The starting design is an 87-residue minibinder with three helices, modelled against a cupin domain-containing protein from Pseudomonas, where it rests mostly on loops.

Target sequence: MNMTPLDRQKVGTHRINLPAYDWESTDLNGFLIKPIFEDKKTGERTMLMKVEPGAFTESHCHDQLEEVFILEGTLYDDENVYSAGQYCQRAVGAFHTAGSQEGCVVLLVYRCDQ

Starting binder: DEEYEKEQREFSELMRELFRKSPEAFDEFLKIYRKAFRKVKKELEELYEEYGSSLSLEAYKRAARRILAKFYKKMKKVLREALRKLQ

Here is the predicted structure of the unmutated complex.
Amino acid sequence: MNMTPLDRQKVGTHRINLPAYDWESTDLNGFLIKPIFEDKKTGERTMLMKVEPGAFTESHCHDQLEEVFILEGTLYDDENVYSAGQYCQRAVGAFHTAGSQEGCVVLLVYRCDQ
Amino acid sequence: DEEYEKEQREFSELMRELFRKSPEAFDEFLKIYRKAFRKVKKELEELYEEYGSSLSLEAYKRAARRILAKFYKKMKKVLREALRKLQ
């Protein structure tokens, strides 16, 4: 079961039961997502990302600020290893890789920058 | 840009192969990789100060990709040697 992410909500509280949805494939082998929120006007997004054991993404950067919060397992990049409960922020233009030996699940947030 | 993407793709493929063959060797390689990356990080930060604050983000990205392509070419050689030792 795939879901449409929430648009920017202006009224009330809105719930998504994420465990009920399937992980969606991406163009990156071993990287799967569950979209949560997308504002198509701004390009802001929130999603869960699952990284399978041994998966590795190429060095890249983003045109938006990226926040990463580790929910399960461990994530590594060029400099650090992050475990559950840890956070990193990637500035616009910050080149980085990402991978996981044991697998992980993270919350990704892409924010508009001024 | 083509050179950068090619180097990255080949590097990523070798990384996945190393993990399949030996997670222990993969972990050892990551330690080498991180030590080598520290110098590249300084180069990228210096580049960002010159271009990212006064020049276009696109010009910064292009120059950064050239630096990274050279780094990944070197790291591929180390990675291939690690894979060869496992045969």
């Amino acid at each position: 079961m795939n879901m449409t992410p929430l648009d920017r909500q202006k009224v009330g509280t809105h719930r998504i039961n994420l465990p009920a949805y399937d992980w969606e494939s991406t163009d990156l082998n071993g990287f799967l997502i569950k979209p949560i929120f997308e504002d198509k006007k701004t390009g802001e997004r929130t999603m869960l990302m699952k990284v399978e054991p041994g998966a590795f993404t190429e060095s890249h950067c983003h045109d938006q600020l990226e926040e990463v919060f580790i929910l399960e397992g461990t994530l590594y990049d060029d400099e650090n290893v992050y475990s559950a409960g840890q956070y990193c922020q990637r500035a616009v233009g910050a080149f980085h890789t990402a991978g996981s030996q044991e697998g992980c699940v993270v919350l990704l947030v892409y924010r508009c920058d001024q | 840009d083509e050179e950068y993407e090619k180097e990255q793709r080949e590097f990523s493929e070798l990384m996945r192969e190393l993990f399949r063959k030996s997670p222990e060797a993969f972990d050892e390689f990551l330690k080498i990789y991180r030590k080598a990356f520290r110098k590249v990080k300084k180069e990228l930060e210096e580049l960002y100060e010159e271009y990212g604050s006064s020049l276009s983000l696109e010009a910064y990205k292009r120059a950064a990709r050239r630096i990274l392509a050279k780094f990944y070419k070197k790291m591929k050689k180390v990675l291939r040697e690690a894979l060869r030792k496992l045969q």

Helix 1 lays F11 and M15 against the target's F56 and hydrogen-bonds to the nearby backbone. Helix 2 runs past the target's Q101 and Y76 to an acidic pair, D78 and E79. Helix 3 gathers around the target's F95. All effects on binding described here are estimated from computed structures, and none has been tested in an experiment. Each step mutates the running best, which is replaced only when a variant outranks it.

The first step, Y33G, ranks far worse than the starting design. The binder's tyrosine lies against the target's D78 and hydrogen-bonds to it, whereas the glycine variant cannot be placed reliably. Glycine offers no side chain and tends to loosen helices, so both contact and shape may suffer.

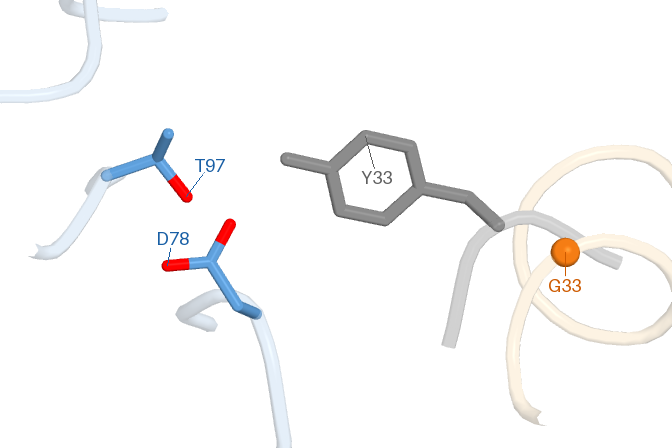
Y33G overlaid on the earlier pose, with the old side chain in gray, the new residue in orange and target residues D78 and T97 in blue. Throughout, dashed lines are the polar contacts of just the one model drawn; some don't hold up in repeat predictions, and the text doesn't count them.

L30E leaves predicted binding about the same and is not kept. Glutamate on helix 2 leans on the target's Y76 as leucine did, presumably through the carbon portion of its side chain. On helix 1, S12 gains a hydrogen bond to the target's E58, while F11 leaves the target's F56.

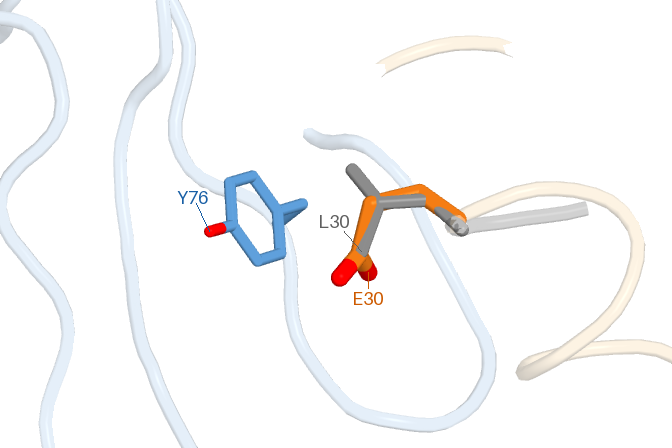
L30E beside the target's Y76.

F19S is predicted to weaken binding. The helix 1 phenylalanine covers the target's P53, G54 and Q101, and with serine the binder's placement becomes uncertain. A small polar group probably cannot replace a broad ring lying across these loops.

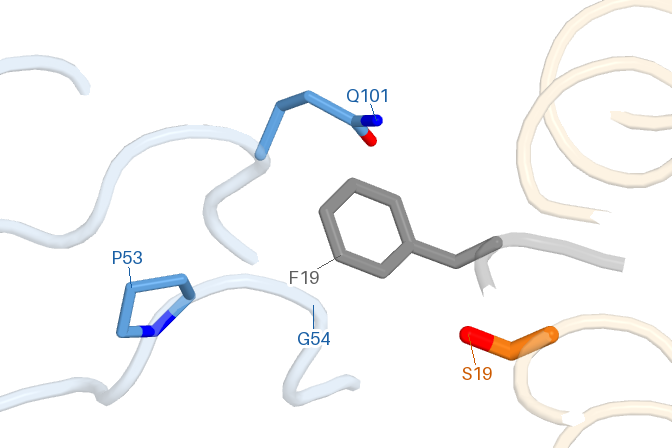
F19S with target residues P53, G54 and Q101.

D27A+L30M+F37Q, all on helix 2, ranks far worse. Beforehand, D27 grazes the target's Q101, L30 meets its Y76, and F37 rests on its D78 and E79. Afterward, no dependable binding arrangement emerges. Losing the ring may matter, but the mutations cannot be judged separately.

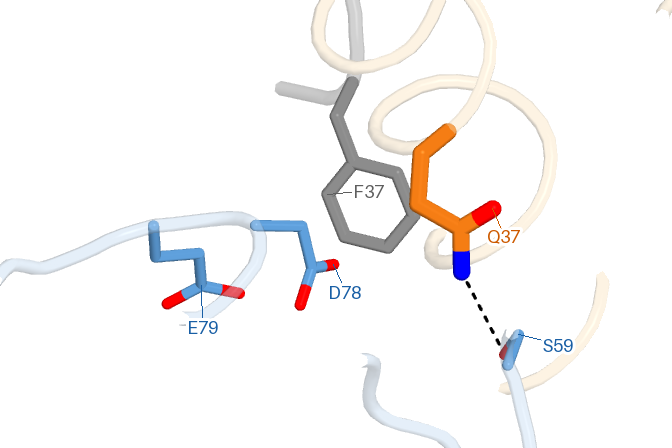
F37Q with target residues S59, D78 and E79.

Y72F ranks better and becomes the running best. This helix 3 ring loses its hydroxyl but stays against the target's S59. Elsewhere, the binder's Y4 gains a hydrogen bond to that serine, while Y60 loses one to the target's G93 backbone. A partly buried hydroxyl may have been a liability, though the contacts do not settle the cause.

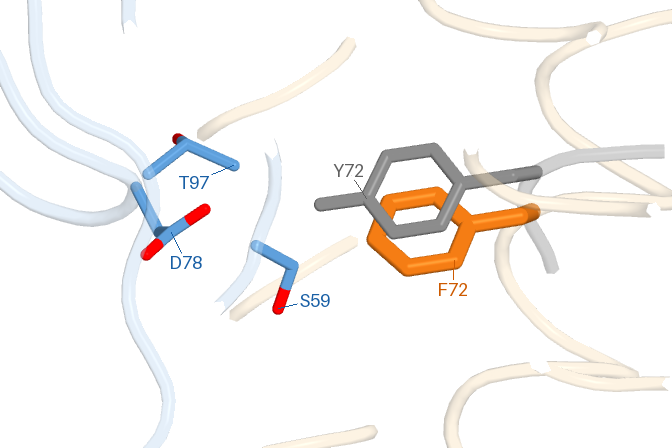
Y72F among target residues S59, D78 and T97.

With L30A, the ranking hardly moves, so leucine stays. Alanine gives up the contact with the target's Y76, while the binder's Y60 recovers its hydrogen bond to the target's G93. In this version of the binder, the leucine contact seems dispensable.

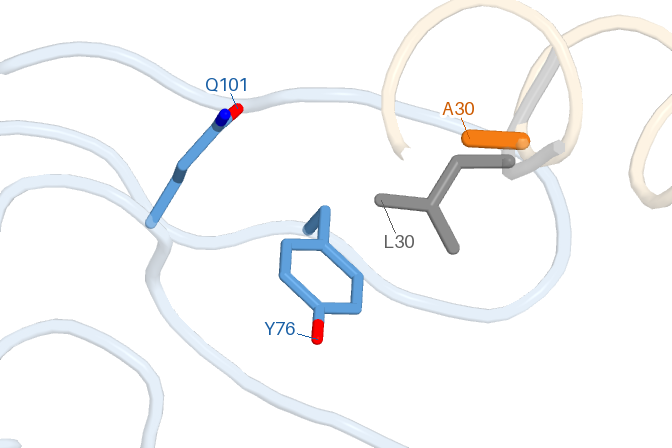
L30A near the target's Y76 and Q101.

Y60M ranks worse. In the running best, this helix 3 tyrosine only brushes the target's G93, and methionine finds no lasting partner. The binder also shifts, and its Y4 and Q8 lose hydrogen bonds to the target's S59. The tyrosine may help position the binder more than its light contact suggests.

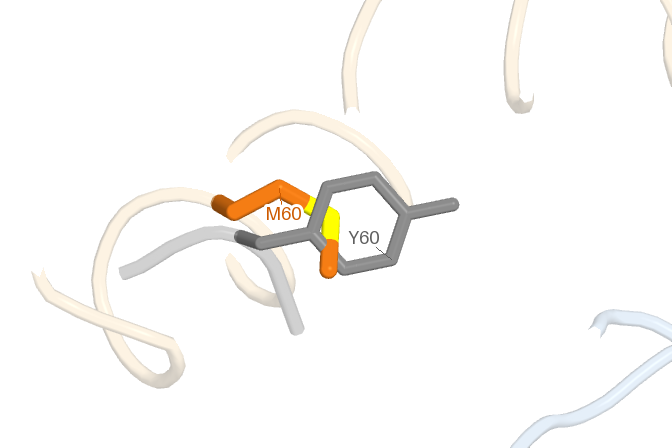
Y60M, with the earlier binder overlaid on the new pose.

Weaker binding is predicted for F37I. Phenylalanine lies against the target's D78 and E79, but isoleucine only skims D78 and T97. The binder's K41 gains a salt bridge to the target's D78, apparently too little to compensate. A short, branched side chain probably lacks the ring's reach and flat face.

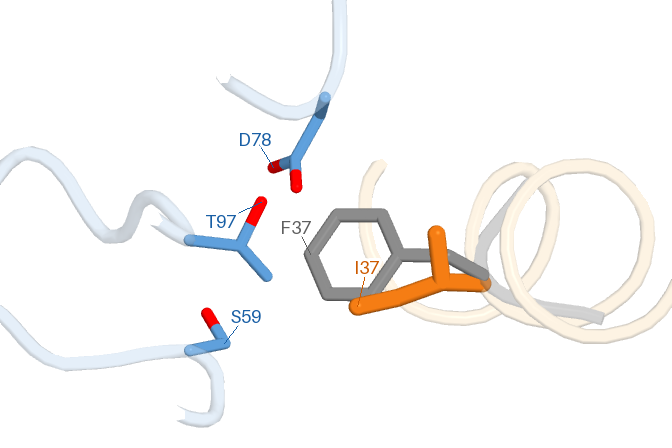
F37I near target residues S59, D78 and T97, with the earlier binder overlaid on the new pose.

F26V is predicted to strengthen binding greatly and is carried forward. At this helix 2 site, valine keeps contact with the target's Q101 but releases Y76. The binder's D27 now hydrogen-bonds to Q101, its F11 returns to the target's F56, and its R16 bonds to that residue's backbone. Removing bulk plausibly lets the surrounding interface settle more closely.

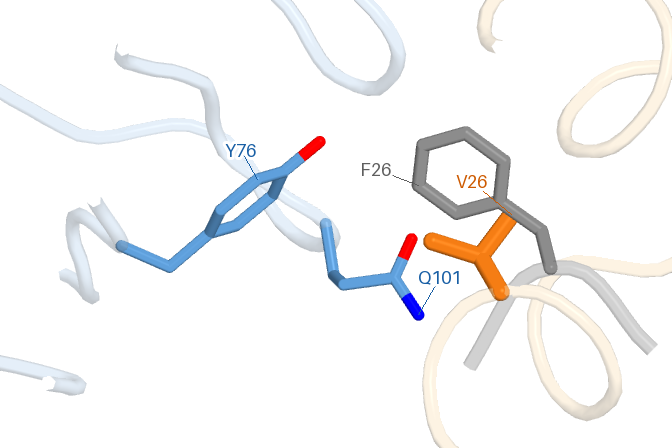
F26V beside the target's Y76 and Q101.

P23E ranks far worse. The backbone of this helix 2 proline hydrogen-bonds to the target's Q101, which glutamate hardly reaches. The mutation also brings negative charge toward a loop carrying the target's E102, so repulsion is a possible contributor.

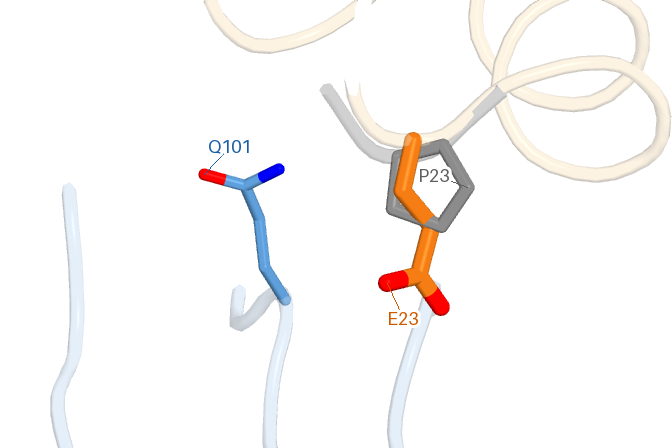
P23E next to the target's Q101.

L57M ranks better and joins the running best. On helix 3, leucine sits against the target's V92, while methionine makes only glancing contact. The binder's Y4 adds packing against the target's S59. Methionine's flexibility might ease the fit, but the contacts offer no clear explanation.

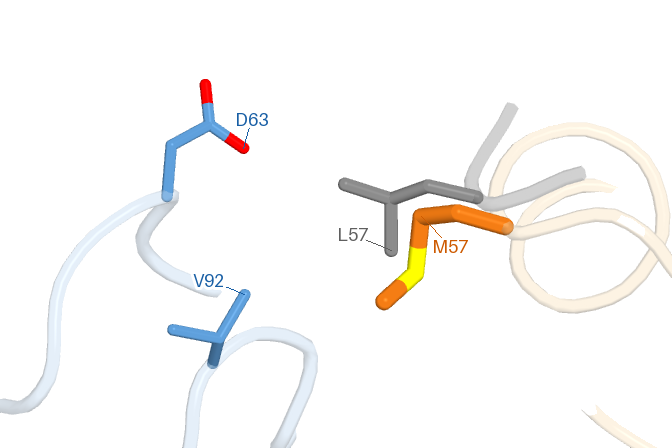
L57M with target residues D63 and V92.

L30E comes up again, and this time it is predicted to weaken binding sharply. Leucine still rests on the target's Y76, but the glutamate variant has no convincing placement. The binder has acquired Y72F, F26V and L57M since the earlier attempt. Perhaps F26, which also touched Y76, provided a backup, and its removal makes a nonpolar residue at position 30 more important.

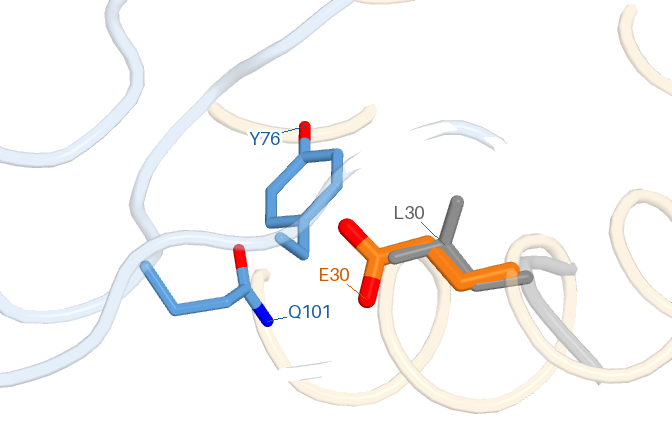
L30E overlaid on the earlier pose, near the target's Y76 and Q101.

R34F ranks far worse. The helix 2 arginine lies along the target's E79, whereas phenylalanine engages its F56, Y76, D78 and T97. The binder moves, and its Y4 and Q8 lose contacts with the target's S59. The ring seems to win local packing at the expense of the overall fit.

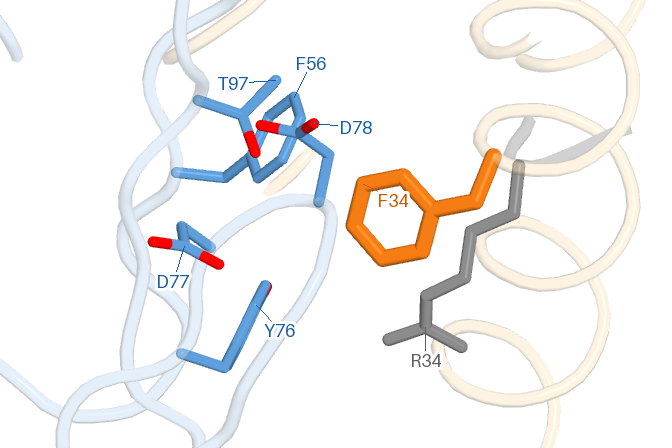
R34F among target residues F56, Y76, D77, D78 and T97, with the earlier binder overlaid on the new pose.

Y4F+Q8N+S12A is predicted to strengthen binding, and all three helix 1 mutations are kept. F4 gives up tyrosine's hydrogen bonds to the target's S59 and only grazes S59 and F95. N8 loses glutamine's hydrogen bond to the target's E58, but retains the packing on E58 and S59 and the bond to the S59 backbone. A12 touches the target's E58 as well as F56, which serine already met. Fewer polar groups to strip of water and alanine's preference for helices could both help, though no single mutation can take the credit.

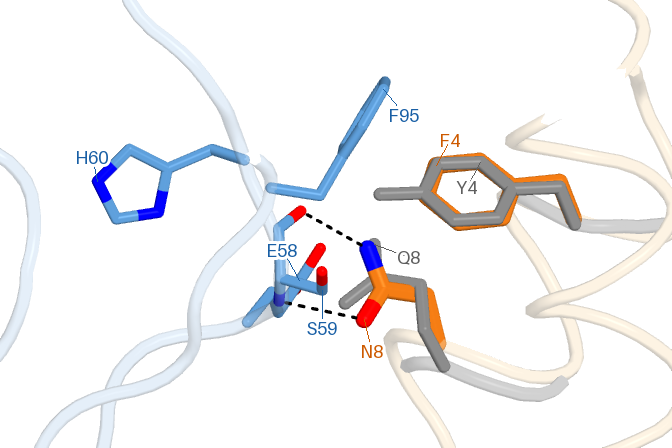
Y4F+Q8N with target residues E58, S59, H60 and F95.

P23K makes little difference to the ranking and is not adopted. Lysine loses the backbone hydrogen bond to the target's Q101 and lightly touches Y76 and Q101, while the binder's F19 trades the target's P53 for F56, Y76 and G99. That bond is apparently not essential here. Charge may explain why glutamate fared so much worse, although the two were tried in different backgrounds.

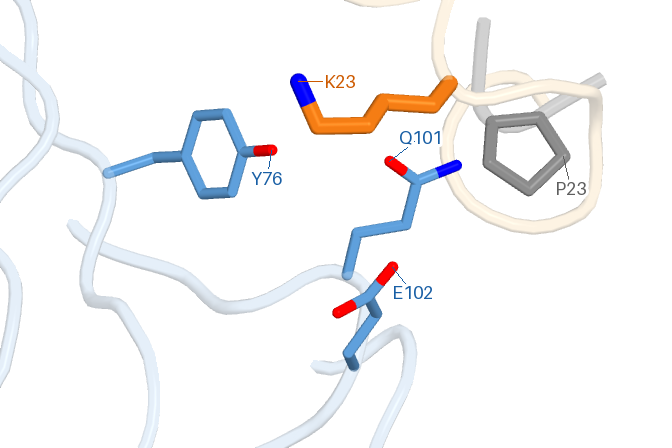
P23K near target residues Y76, Q101 and E102, with the earlier binder overlaid on the new pose.

For R9V+R16K+L68D, predicted binding is far weaker. In the running best, R9 skims the target's E58, R16 lies against its F56 and bonds to the backbone there, and L68 on helix 3 meets its F95. The variant cannot be positioned with confidence. Putting aspartate against an aromatic ring is a plausible problem, but its effect is not isolated.

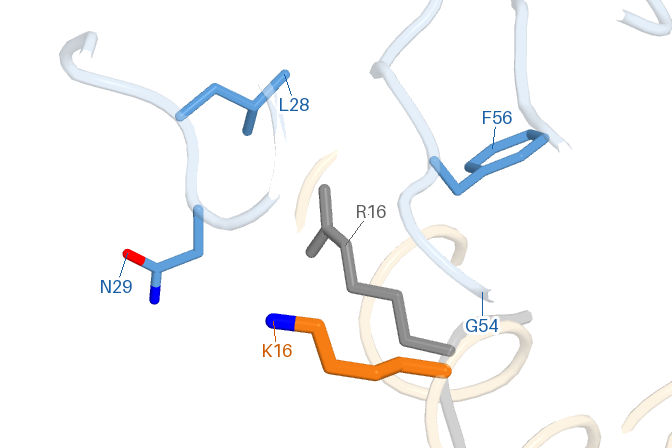
R16K overlaid on the earlier pose, with target residues L28, N29, G54 and F56.

P23G+R34K+F37H ranks worse. G23 loses the backbone hydrogen bond to the target's Q101, K34 keeps contact with its E79 and adds N80, and H37 still meets its D78 and E79. With so much contact preserved, glycine's flexibility or histidine's greater polarity might be responsible, though lysine cannot be excluded.

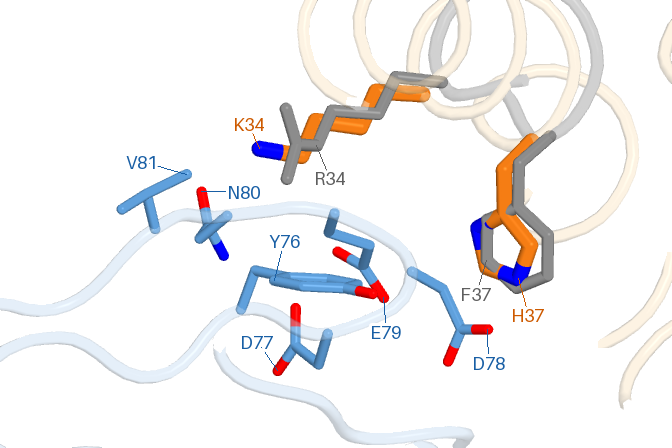
R34K+F37H along the target's stretch from Y76 to V81.

R34H is predicted to weaken binding substantially. Histidine meets the target's D78 instead of E79, and the binder shifts. Its F19 and P23 lose interactions with the target's Q101, and Y33 loses its packing on D78. As with phenylalanine, a ring seems a poor substitute for a long, positive side chain beside this acidic loop.

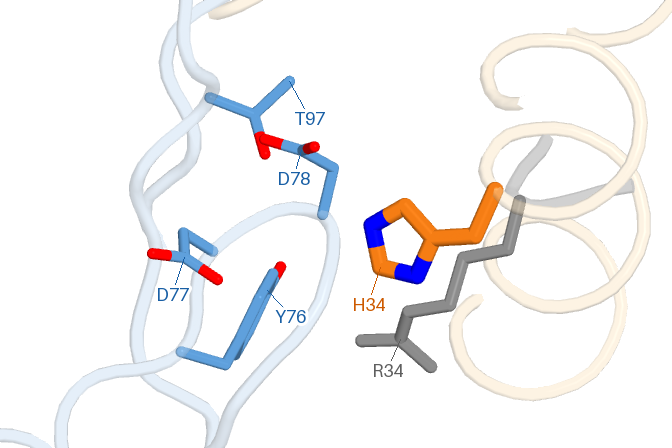
R34H near target residues Y76, D77, D78 and T97, with the earlier binder overlaid on the new pose.

The best design overall carries Y4F+Q8N+S12A+F26V+L57M+Y72F. It ranks far better than the start, and its interface is predicted with confidence.

Final binder: DEEFEKENREFAELMRELFRKSPEAVDEFLKIYRKAFRKVKKELEELYEEYGSSLSMEAYKRAARRILAKFFKKMKKVLREALRKLQ

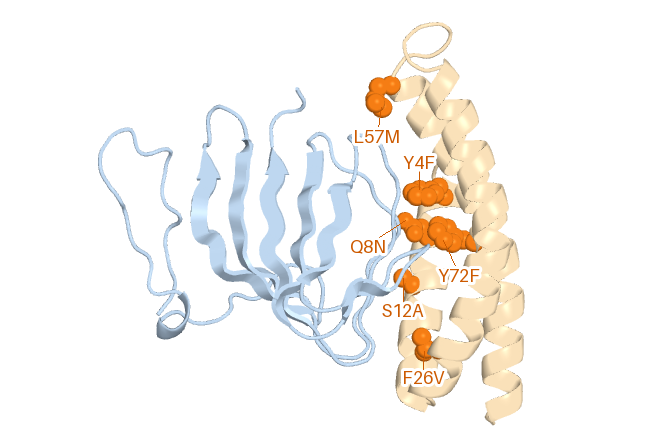
The final complex, with the target in pale blue, the binder in pale orange and side chains that differ from the start as orange spheres.

The predictions favor a binder that covers this target's aromatic residues with nonpolar surface and hydrogen-bonds to its loop backbones. On helix 1, F11, A12, M15 and R16 surround the target's F56, with N8 and R16 supplying backbone hydrogen bonds. Position 19 does better with a ring than with serine, and F4, N8 and A12 are favored as a set. On helix 3, K61, A64, R65 and L68 cover the target's F95, and K61 pairs with its D63. Methionine at 57, tyrosine at 60 and phenylalanine at 72 are the preferred options among those tried.

On helix 2, the predictions favor compact valine at 26 together with nonpolar leucine at 30, facing the target's Q101 and Y76. The target's acidic D78 and E79 are best met by aromatic Y33 and F37, alongside long, positive R34 and K41. The changes to avoid in the binder are removing the rings at 19, 33, 37 or 60, adding a ring at 34, and placing glutamate at 23 or, in designs carrying V26, at 30.